The target is TraP, a putative bacterial transcriptional regulator: MKEAVGRRLTLEASRLGLTGTETAAGIGCSRRTWCYYEAGKSCPDAVALARLDKLGFDVLYVITGRRSEAL

The starting binder is a nanobody (VHH): QVQLVESGGGLVQPGGSLRLSCAASGFTFSTYSMRWVRQAPGKGPEWIAVIVAGGYTIRTDSTKGRFTISRDNAKNTLYLQMTSLKPEDTALYYCAKSGGYGGKPGHDYRGPGTQVTVSS

Computed backbone of the complex, before any changes:
Amino acid sequence: MKEAVGRRLTLEASRLGLTGTETAAGIGCSRRTWCYYEAGKSCPDAVALARLDKLGFDVLYVITGRRSEAL
Amino acid sequence: QVQLVESGGGLVQPGGSLRLSCAASGFTFSTYSMRWVRQAPGKGPEWIAVIVAGGYTIRTDSTKGRFTISRDNAKNTLYLQMTSLKPEDTALYYCAKSGGYGGKPGHDYRGPGTQVTVSS
Repeated sequence: MKEAVGRRLTLEASRLGLTGTETAAGIGCSRRTWCYYEAGKSCPDAVALARLDKLGFDVLYVITGRRSEAL
Repeated sequence: QVQLVESGGGLVQPGGSLRLSCAASGFTFSTYSMRWVRQAPGKGPEWIAVIVAGGYTIRTDSTKGRFTISRDNAKNTLYLQMTSLKPEDTALYYCAKSGGYGGKPGHDYRGPGTQVTVSS
């Protein structure tokens, strides 16, 4: 489960054209913490997910693998 | 063909302000994240700020809020407003486009840059 969340985080950063450094800065975590999230070593908590949402991440997709619908 | 052309650099005294522009062509500007990067002599590239397609901005802490990234999608132009300039801000400043949806972020496409020199 953590590995799948990590992969979807990487895919979303890629879709948005954000580097790991930029994403970490955008959610207020260290680059090392972001690497841990992508590797599935740990998961973002609810606050980190809310910050990812502000950057344009599809958080439903990150958590569940199902894409959000705008409608 | 993707083209990025920076302008607005020059010599400025400490405490001064500059607005850099990046004119973009050859791609759908409004759909890509855009960033500013600088490179001082003898140093590696330093990321400054990024603006995502939706308009959200992220900037490096090292400039202490003195630099603001913005974009004008109608003019295909990216901006960097710099204030309270310091000698350590002396660098070549260039804009960069992401490689597209699913592309590699960072230096996929960049302009030649505009020189900013902060000196008394």

The site on TraP comprises helical residues Ser14, Leu16, Thr21, Glu22, Ala25, Gly26, Lys54 and Leu55, together with loop residues Gly17, Leu18 and Gly56. The nanobody meets it with all three CDR loops and with framework residue Trp47. Numbering is sequential along each chain and follows no antibody scheme.

All structures and outcomes here come from computation, not experiment. Each variant is made from, and compared with, the parent sequence, meaning the best design up to that point.

## Val50Gln

The binder's Val50, in CDR2, rests against target Leu18 and Glu22. True or false: the Val50Gln variant is predicted to outperform the parent sequence.

False, it is predicted to underperform, and Val50 stays. The variant cannot be placed reliably on the target, so its contacts are unknown. A longer, polar side chain probably suits the hydrophobic surface of Leu18 less well than valine does.

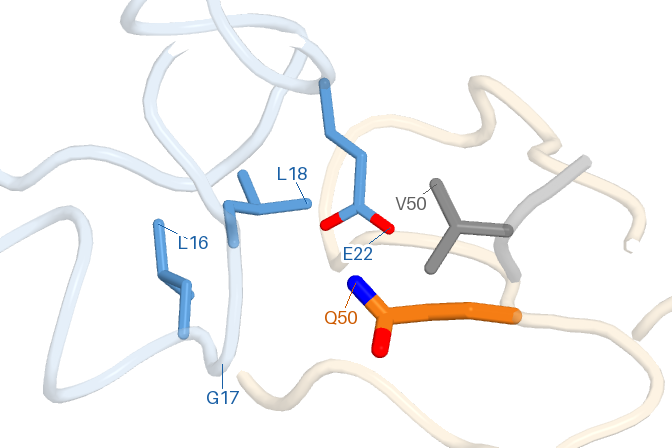
Val50Gln is shown with the old side chain in gray, the new one in orange, and target Leu16, Gly17, Leu18 and Glu22 in blue. Here and below, any dashes link polar atoms that lie close in one sampled model; only those that persist from model to model count as bonds in the text.

## Tyr56Asn

Tyr56, in the binder's CDR2, lies against target Leu55. Is Tyr56Asn a predicted gain, loss or wash?

A wash, so the parent sequence stands. Asn56 gives up the packing and forms a hydrogen bond to the backbone of target Lys54. The two interactions may be worth about the same.

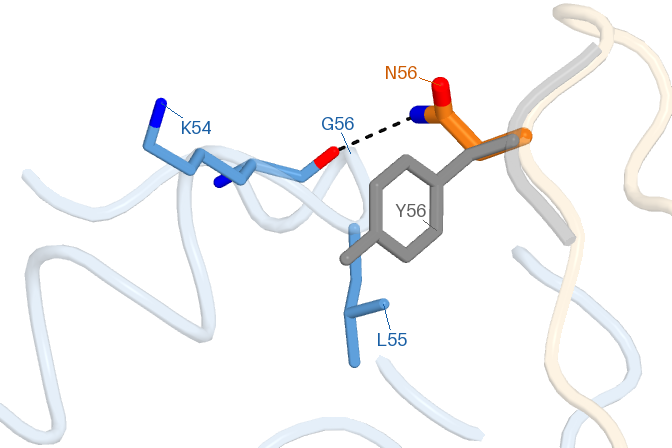
Tyr56Asn is shown beside target Lys54, Leu55 and Gly56.

## Gly54Asn

The binder's Gly54, also in CDR2, has no consistent contact with TraP. Would Gly54Asn hurt the binder's grip?

No, it is predicted to improve it greatly, and the mutation is carried forward. Asn54 hydrogen-bonds to the backbone of target Lys54 and Leu55. Backbone groups at the end of a helix often lack partners, and a short amide side chain seems well placed to supply one.

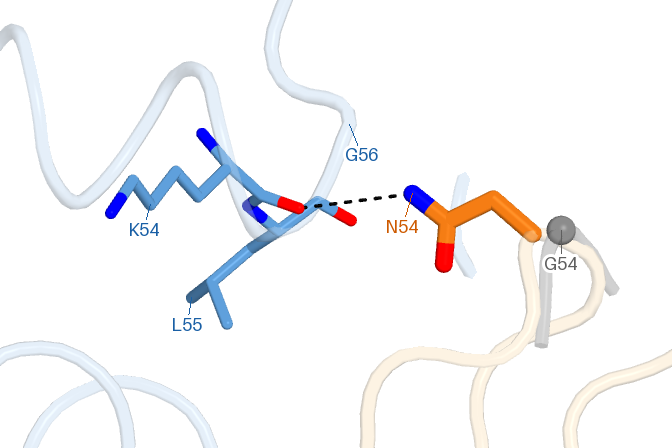
Gly54Asn is shown with target Lys54, Leu55 and Gly56.

## Arg35Ile

Arg35, in CDR1, forms a salt bridge with target Glu22 and a hydrogen bond to the backbone of target Gly17. Should Arg35Ile be avoided?

Yes, predicted binding drops sharply, and Arg35 is kept. No dependable bound structure emerges. Isoleucine has neither a charge nor a side-chain hydrogen-bond donor, so it presumably forfeits both interactions.

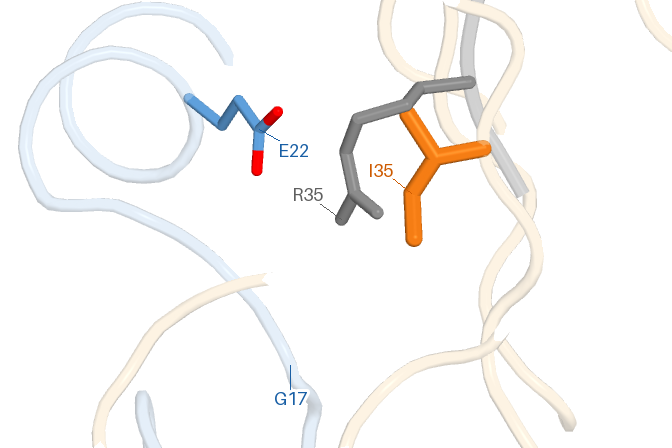
Arg35Ile is shown next to target Gly17 and Glu22.

## Arg35Ser

Here the same arginine, which links target Gly17 and Glu22, becomes a small polar residue. True or false: Arg35Ser is expected to bind better than the parent sequence.

False, it is expected to bind worse and is set aside. Ser35 hydrogen-bonds to Glu22, but the salt bridge and the bond to Gly17 are gone. Elsewhere, binder His107 gains a hydrogen bond to Glu22 and binder Tyr101 settles against target Arg15, while binder Val52 loses contact with target Leu18. The new contacts apparently cannot replace arginine's charge and reach.

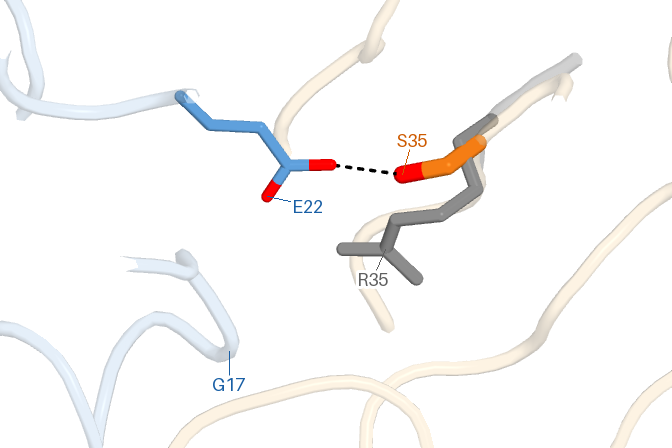
Arg35Ser is shown with target Gly17 and Glu22.

## Asn54Ser + Ser98His + Gly103Thr

The binder's Asn54 bonds to the backbone of target Lys54 and Leu55. In CDR3, Ser98 sits against target Gly17, and Gly103 grazes target Thr19. Does Asn54Ser + Ser98His + Gly103Thr come out as a gain, a loss or a wash?

A large predicted loss, and none of the three is kept. The modelled complex is too uncertain to read. Serine may be too short to make the bonds of Asn54, and histidine may crowd Gly17, but the blame cannot be assigned to any one mutation.

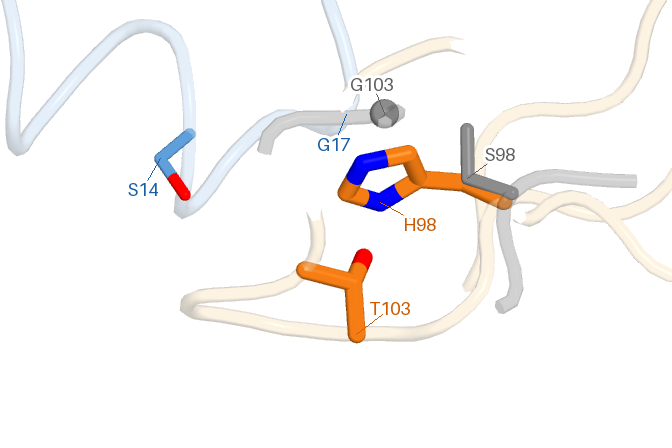
Ser98His and Gly103Thr are shown with target Ser14 and Gly17.

## Tyr56Asp

In the current parent sequence, Tyr56 leans on both Lys54 and Leu55 of the target. Would Tyr56Asp weaken the binder's hold?

Yes, it is predicted to weaken it greatly, so Tyr56 remains. No trustworthy binding arrangement is found. Although a nearby lysine might seem to invite an acid, aspartate is costly to strip of water and probably fits poorly against Leu55. The tolerance of similarly sized, neutral asparagine in an earlier parent also points to the charge.

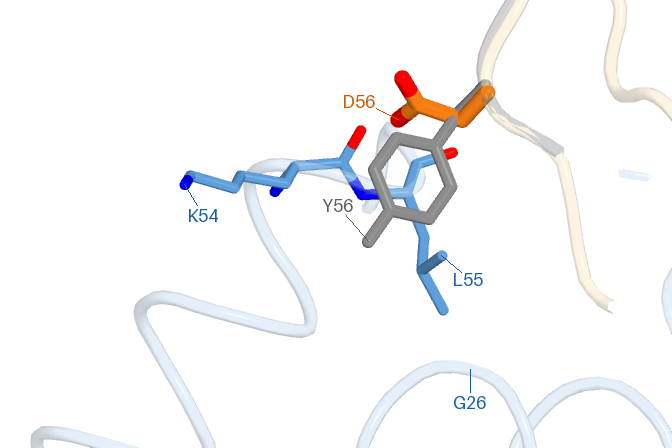
Tyr56Asp is shown with target Gly26, Lys54 and Leu55.

## Val50Asn + Ile58Pro + Gly103Ser

In CDR2, Val50 contacts target Leu18 and Glu22, and Ile58 covers target Ala25, Gly26 and Leu55. In CDR3, Gly103 brushes target Thr19. Should Val50Asn + Ile58Pro + Gly103Ser be avoided?

Yes, computed binding falls steeply, and the parent sequence is unchanged. The variant has no well-defined position on TraP. Two hydrophobic contacts are altered at once, and proline may also distort the binder's backbone, though the individual effects cannot be separated.

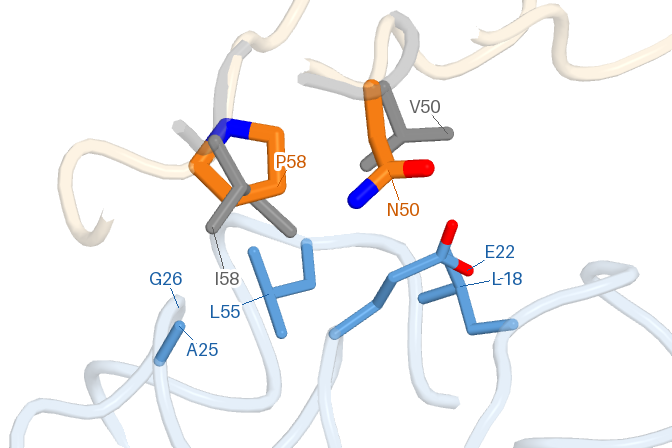
Ile58Pro and Val50Asn are shown with target Leu18, Glu22, Ala25, Gly26 and Leu55.

## Arg35Thr

The binder's Arg35 still holds target Glu22 and the backbone of Gly17. True or false: Arg35Thr is predicted to beat the parent sequence.

False, it is predicted to bind worse and is not kept. Thr35 only just reaches Glu22. Binder His107 gains a hydrogen bond to that glutamate, but Trp47 loses its own, and Asn54 loses its bond to target Leu55. This suggests that arginine also helps seat the rest of the interface.

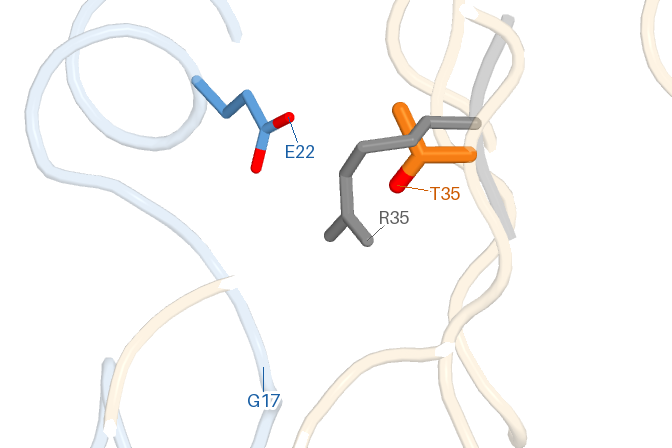
Arg35Thr is shown beside target Gly17 and Glu22.

## Tyr101Phe

Tyr101, in CDR3, makes only glancing contact with target Ser14. A quick check on Tyr101Phe: gain, loss or wash?

A predicted wash, and Tyr101 stays in the parent sequence. Phe101 lies against target Arg15, with no net benefit. The tyrosine hydroxyl seems to contribute little here.

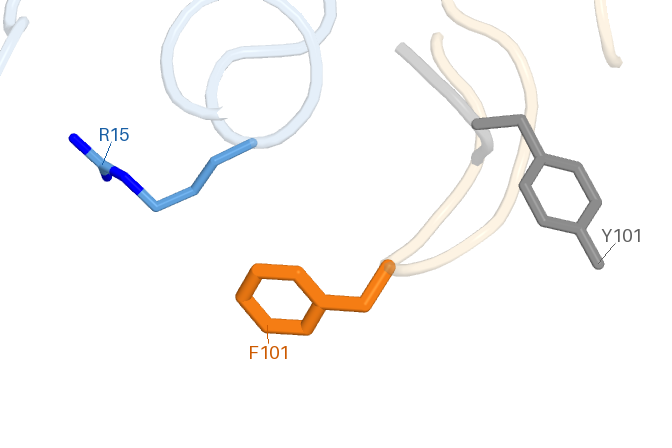
Tyr101Phe is shown with target Arg15.

## Gly102Pro

Gly102, in CDR3, lightly touches target Ser14 and Leu18. Would Gly102Pro hurt the binder's grip?

No, binding is expected to hold steady, and the parent sequence is retained. Pro102 keeps just a faint contact with Ser14. The loop appears to accept a more rigid residue without profiting from it.

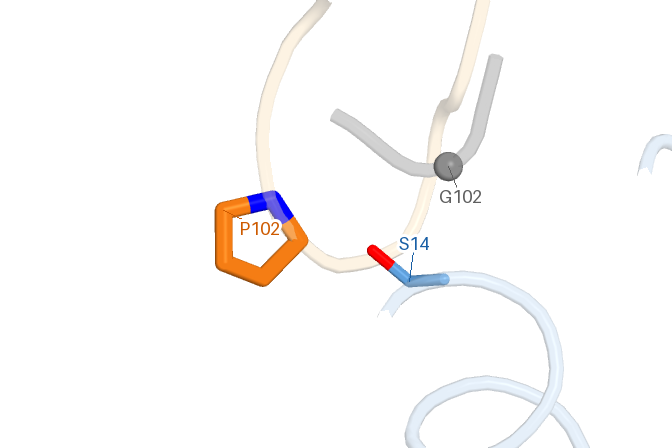
Gly102Pro is shown with target Ser14.

## Tyr56Trp

The ring of binder Tyr56 rests on target Lys54 and Leu55. Should Tyr56Trp be avoided?

Yes, predicted binding drops a long way, and the mutation is discarded. Its contacts cannot be modelled with confidence. Tryptophan preserves aromatic character, so the likely problem is the size or shape of its double ring.

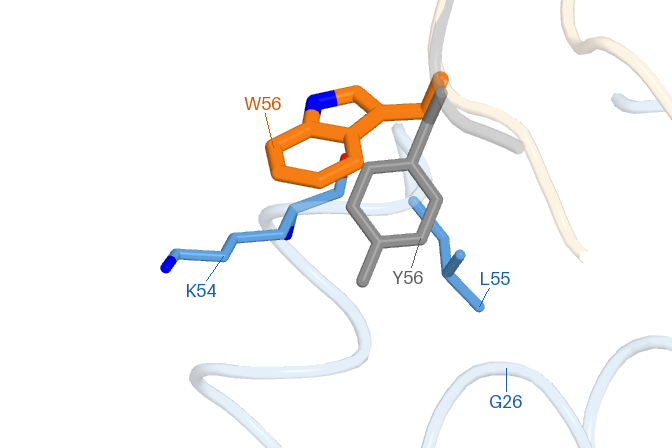
Tyr56Trp is shown beside target Gly26, Lys54 and Leu55.

## Gly103Glu

The binder's Gly103 skims target Thr19. True or false: Gly103Glu is predicted to outperform the parent sequence.

True, predicted binding improves, and Glu103 is carried forward. Its backbone hydrogen-bonds to target Ser14, and binder Tyr101 comes to rest on target Arg15. The starting design has both contacts with glycine at this position, and the new carboxylate forms no salt bridge. The benefit may therefore be indirect, with glutamate favoring a useful shape of CDR3.

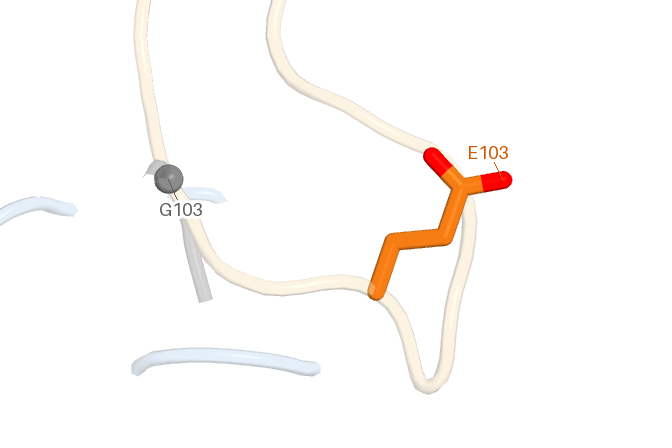
Gly103Glu is shown with no target residue near enough to be drawn.

## Ser33Arg

Ser33, in CDR1, hydrogen-bonds to the backbone of target Leu16. Is Ser33Arg a gain, a loss or a wash?

A large predicted loss, so Ser33 stays. No reliable complex is obtained. Serine must sit close to the target's backbone to make its bond, which probably leaves too little room for arginine.

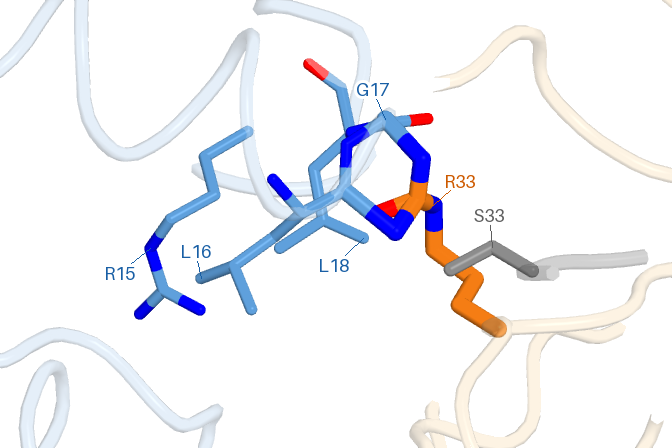
Ser33Arg is shown with target Arg15, Leu16, Gly17 and Leu18.

## Tyr56Val + Tyr101His + Gly102Glu

Binder Tyr56 contacts target Lys54 and Leu55, Tyr101 lies on target Arg15, and Gly102 grazes target Ser14. Would Tyr56Val + Tyr101His + Gly102Glu loosen the binder's hold?

No, it is predicted to strengthen it, and all three mutations enter the parent sequence. Val56 sits against Leu55, His101 hydrogen-bonds to Ser14, and Glu102 makes no lasting contact. New packing also appears between binder Ser33 and target Gly17, binder Val52 and target Leu16, and binder Ile58 and target Leu18. Replacing two tyrosines with smaller residues may let the nanobody settle closer, but this variant isolates none of the mutations.

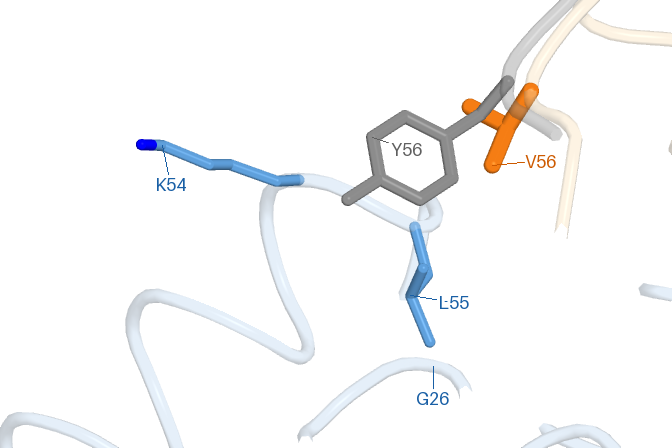
Tyr56Val is shown with target Gly26, Lys54 and Leu55.

## Glu102Gly

The binder's Glu102 has no stable partner on TraP. Should Glu102Gly, which restores the original residue, be avoided?

Not necessarily, since it is predicted to be neutral, and the parent sequence keeps Glu102. Glycine makes no consistent contact either. The preceding gain therefore probably comes from Tyr56Val, Tyr101His or both.

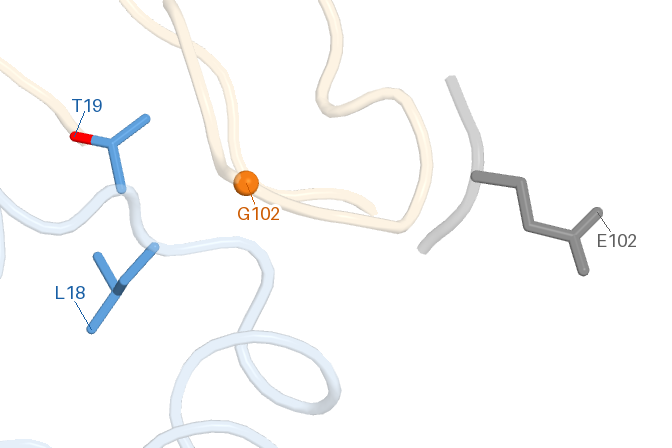
Glu102Gly is shown with target Leu18 and Thr19.

## What TraP wants from a binder

The best design carries Gly54Asn + Tyr56Val + Tyr101His + Gly102Glu + Gly103Glu and is predicted to bind far better than the starting nanobody.

Its sequence is: QVQLVESGGGLVQPGGSLRLSCAASGFTFSTYSMRWVRQAPGKGPEWIAVIVANGVTIRTDSTKGRFTISRDNAKNTLYLQMTSLKPEDTALYYCAKSGGHEEKPGHDYRGPGTQVTVSS

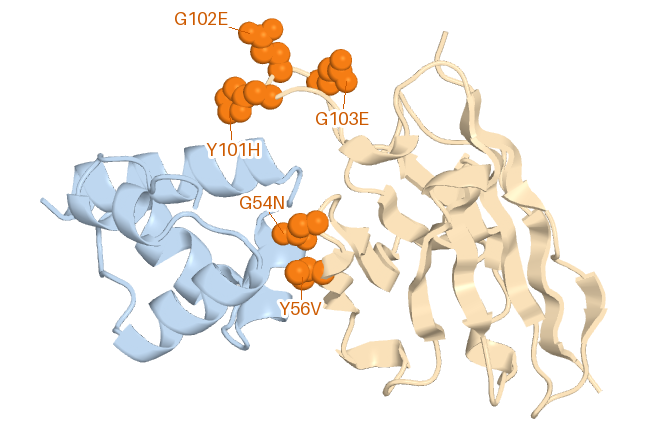
The whole final complex is shown with TraP in pale blue, the binder in pale orange, and the side chains that differ from the start as orange spheres.

The predictions favor a polar anchor at binder position 35, where arginine spans target Glu22 and the backbone of Gly17. Isoleucine, serine and threonine all do worse. Framework Trp47, which no variant tests, also bonds to Glu22 and covers target Thr21 and Ala25. Short polar side chains suit the exposed target backbone, with Ser33 reaching Leu16 and Asn54 reaching Leu55. Asn54 gives the largest predicted gain, whereas arginine at position 33 is strongly disfavored.

Around target Leu18 and Leu55, the predictions favor compact hydrophobic residues in CDR2, supplied by Val50, Val52, Val56 and Ile58. They argue against glutamine at position 50 and against aspartate or tryptophan at position 56. Val52 is never varied, and Ile58 changes only alongside other mutations, so the case for those two rests mainly on their modelled contacts.

The stretch of CDR3 from 101 to 103 appears more forgiving. His101 offers a hydrogen bond to target Ser14, position 102 accepts glycine, proline or glutamate, and Glu103 improves predicted binding despite having no steady contact in the final complex. The predictions favor exploring that stretch while preserving the arginine anchor, the backbone hydrogen bonds and the close hydrophobic fit.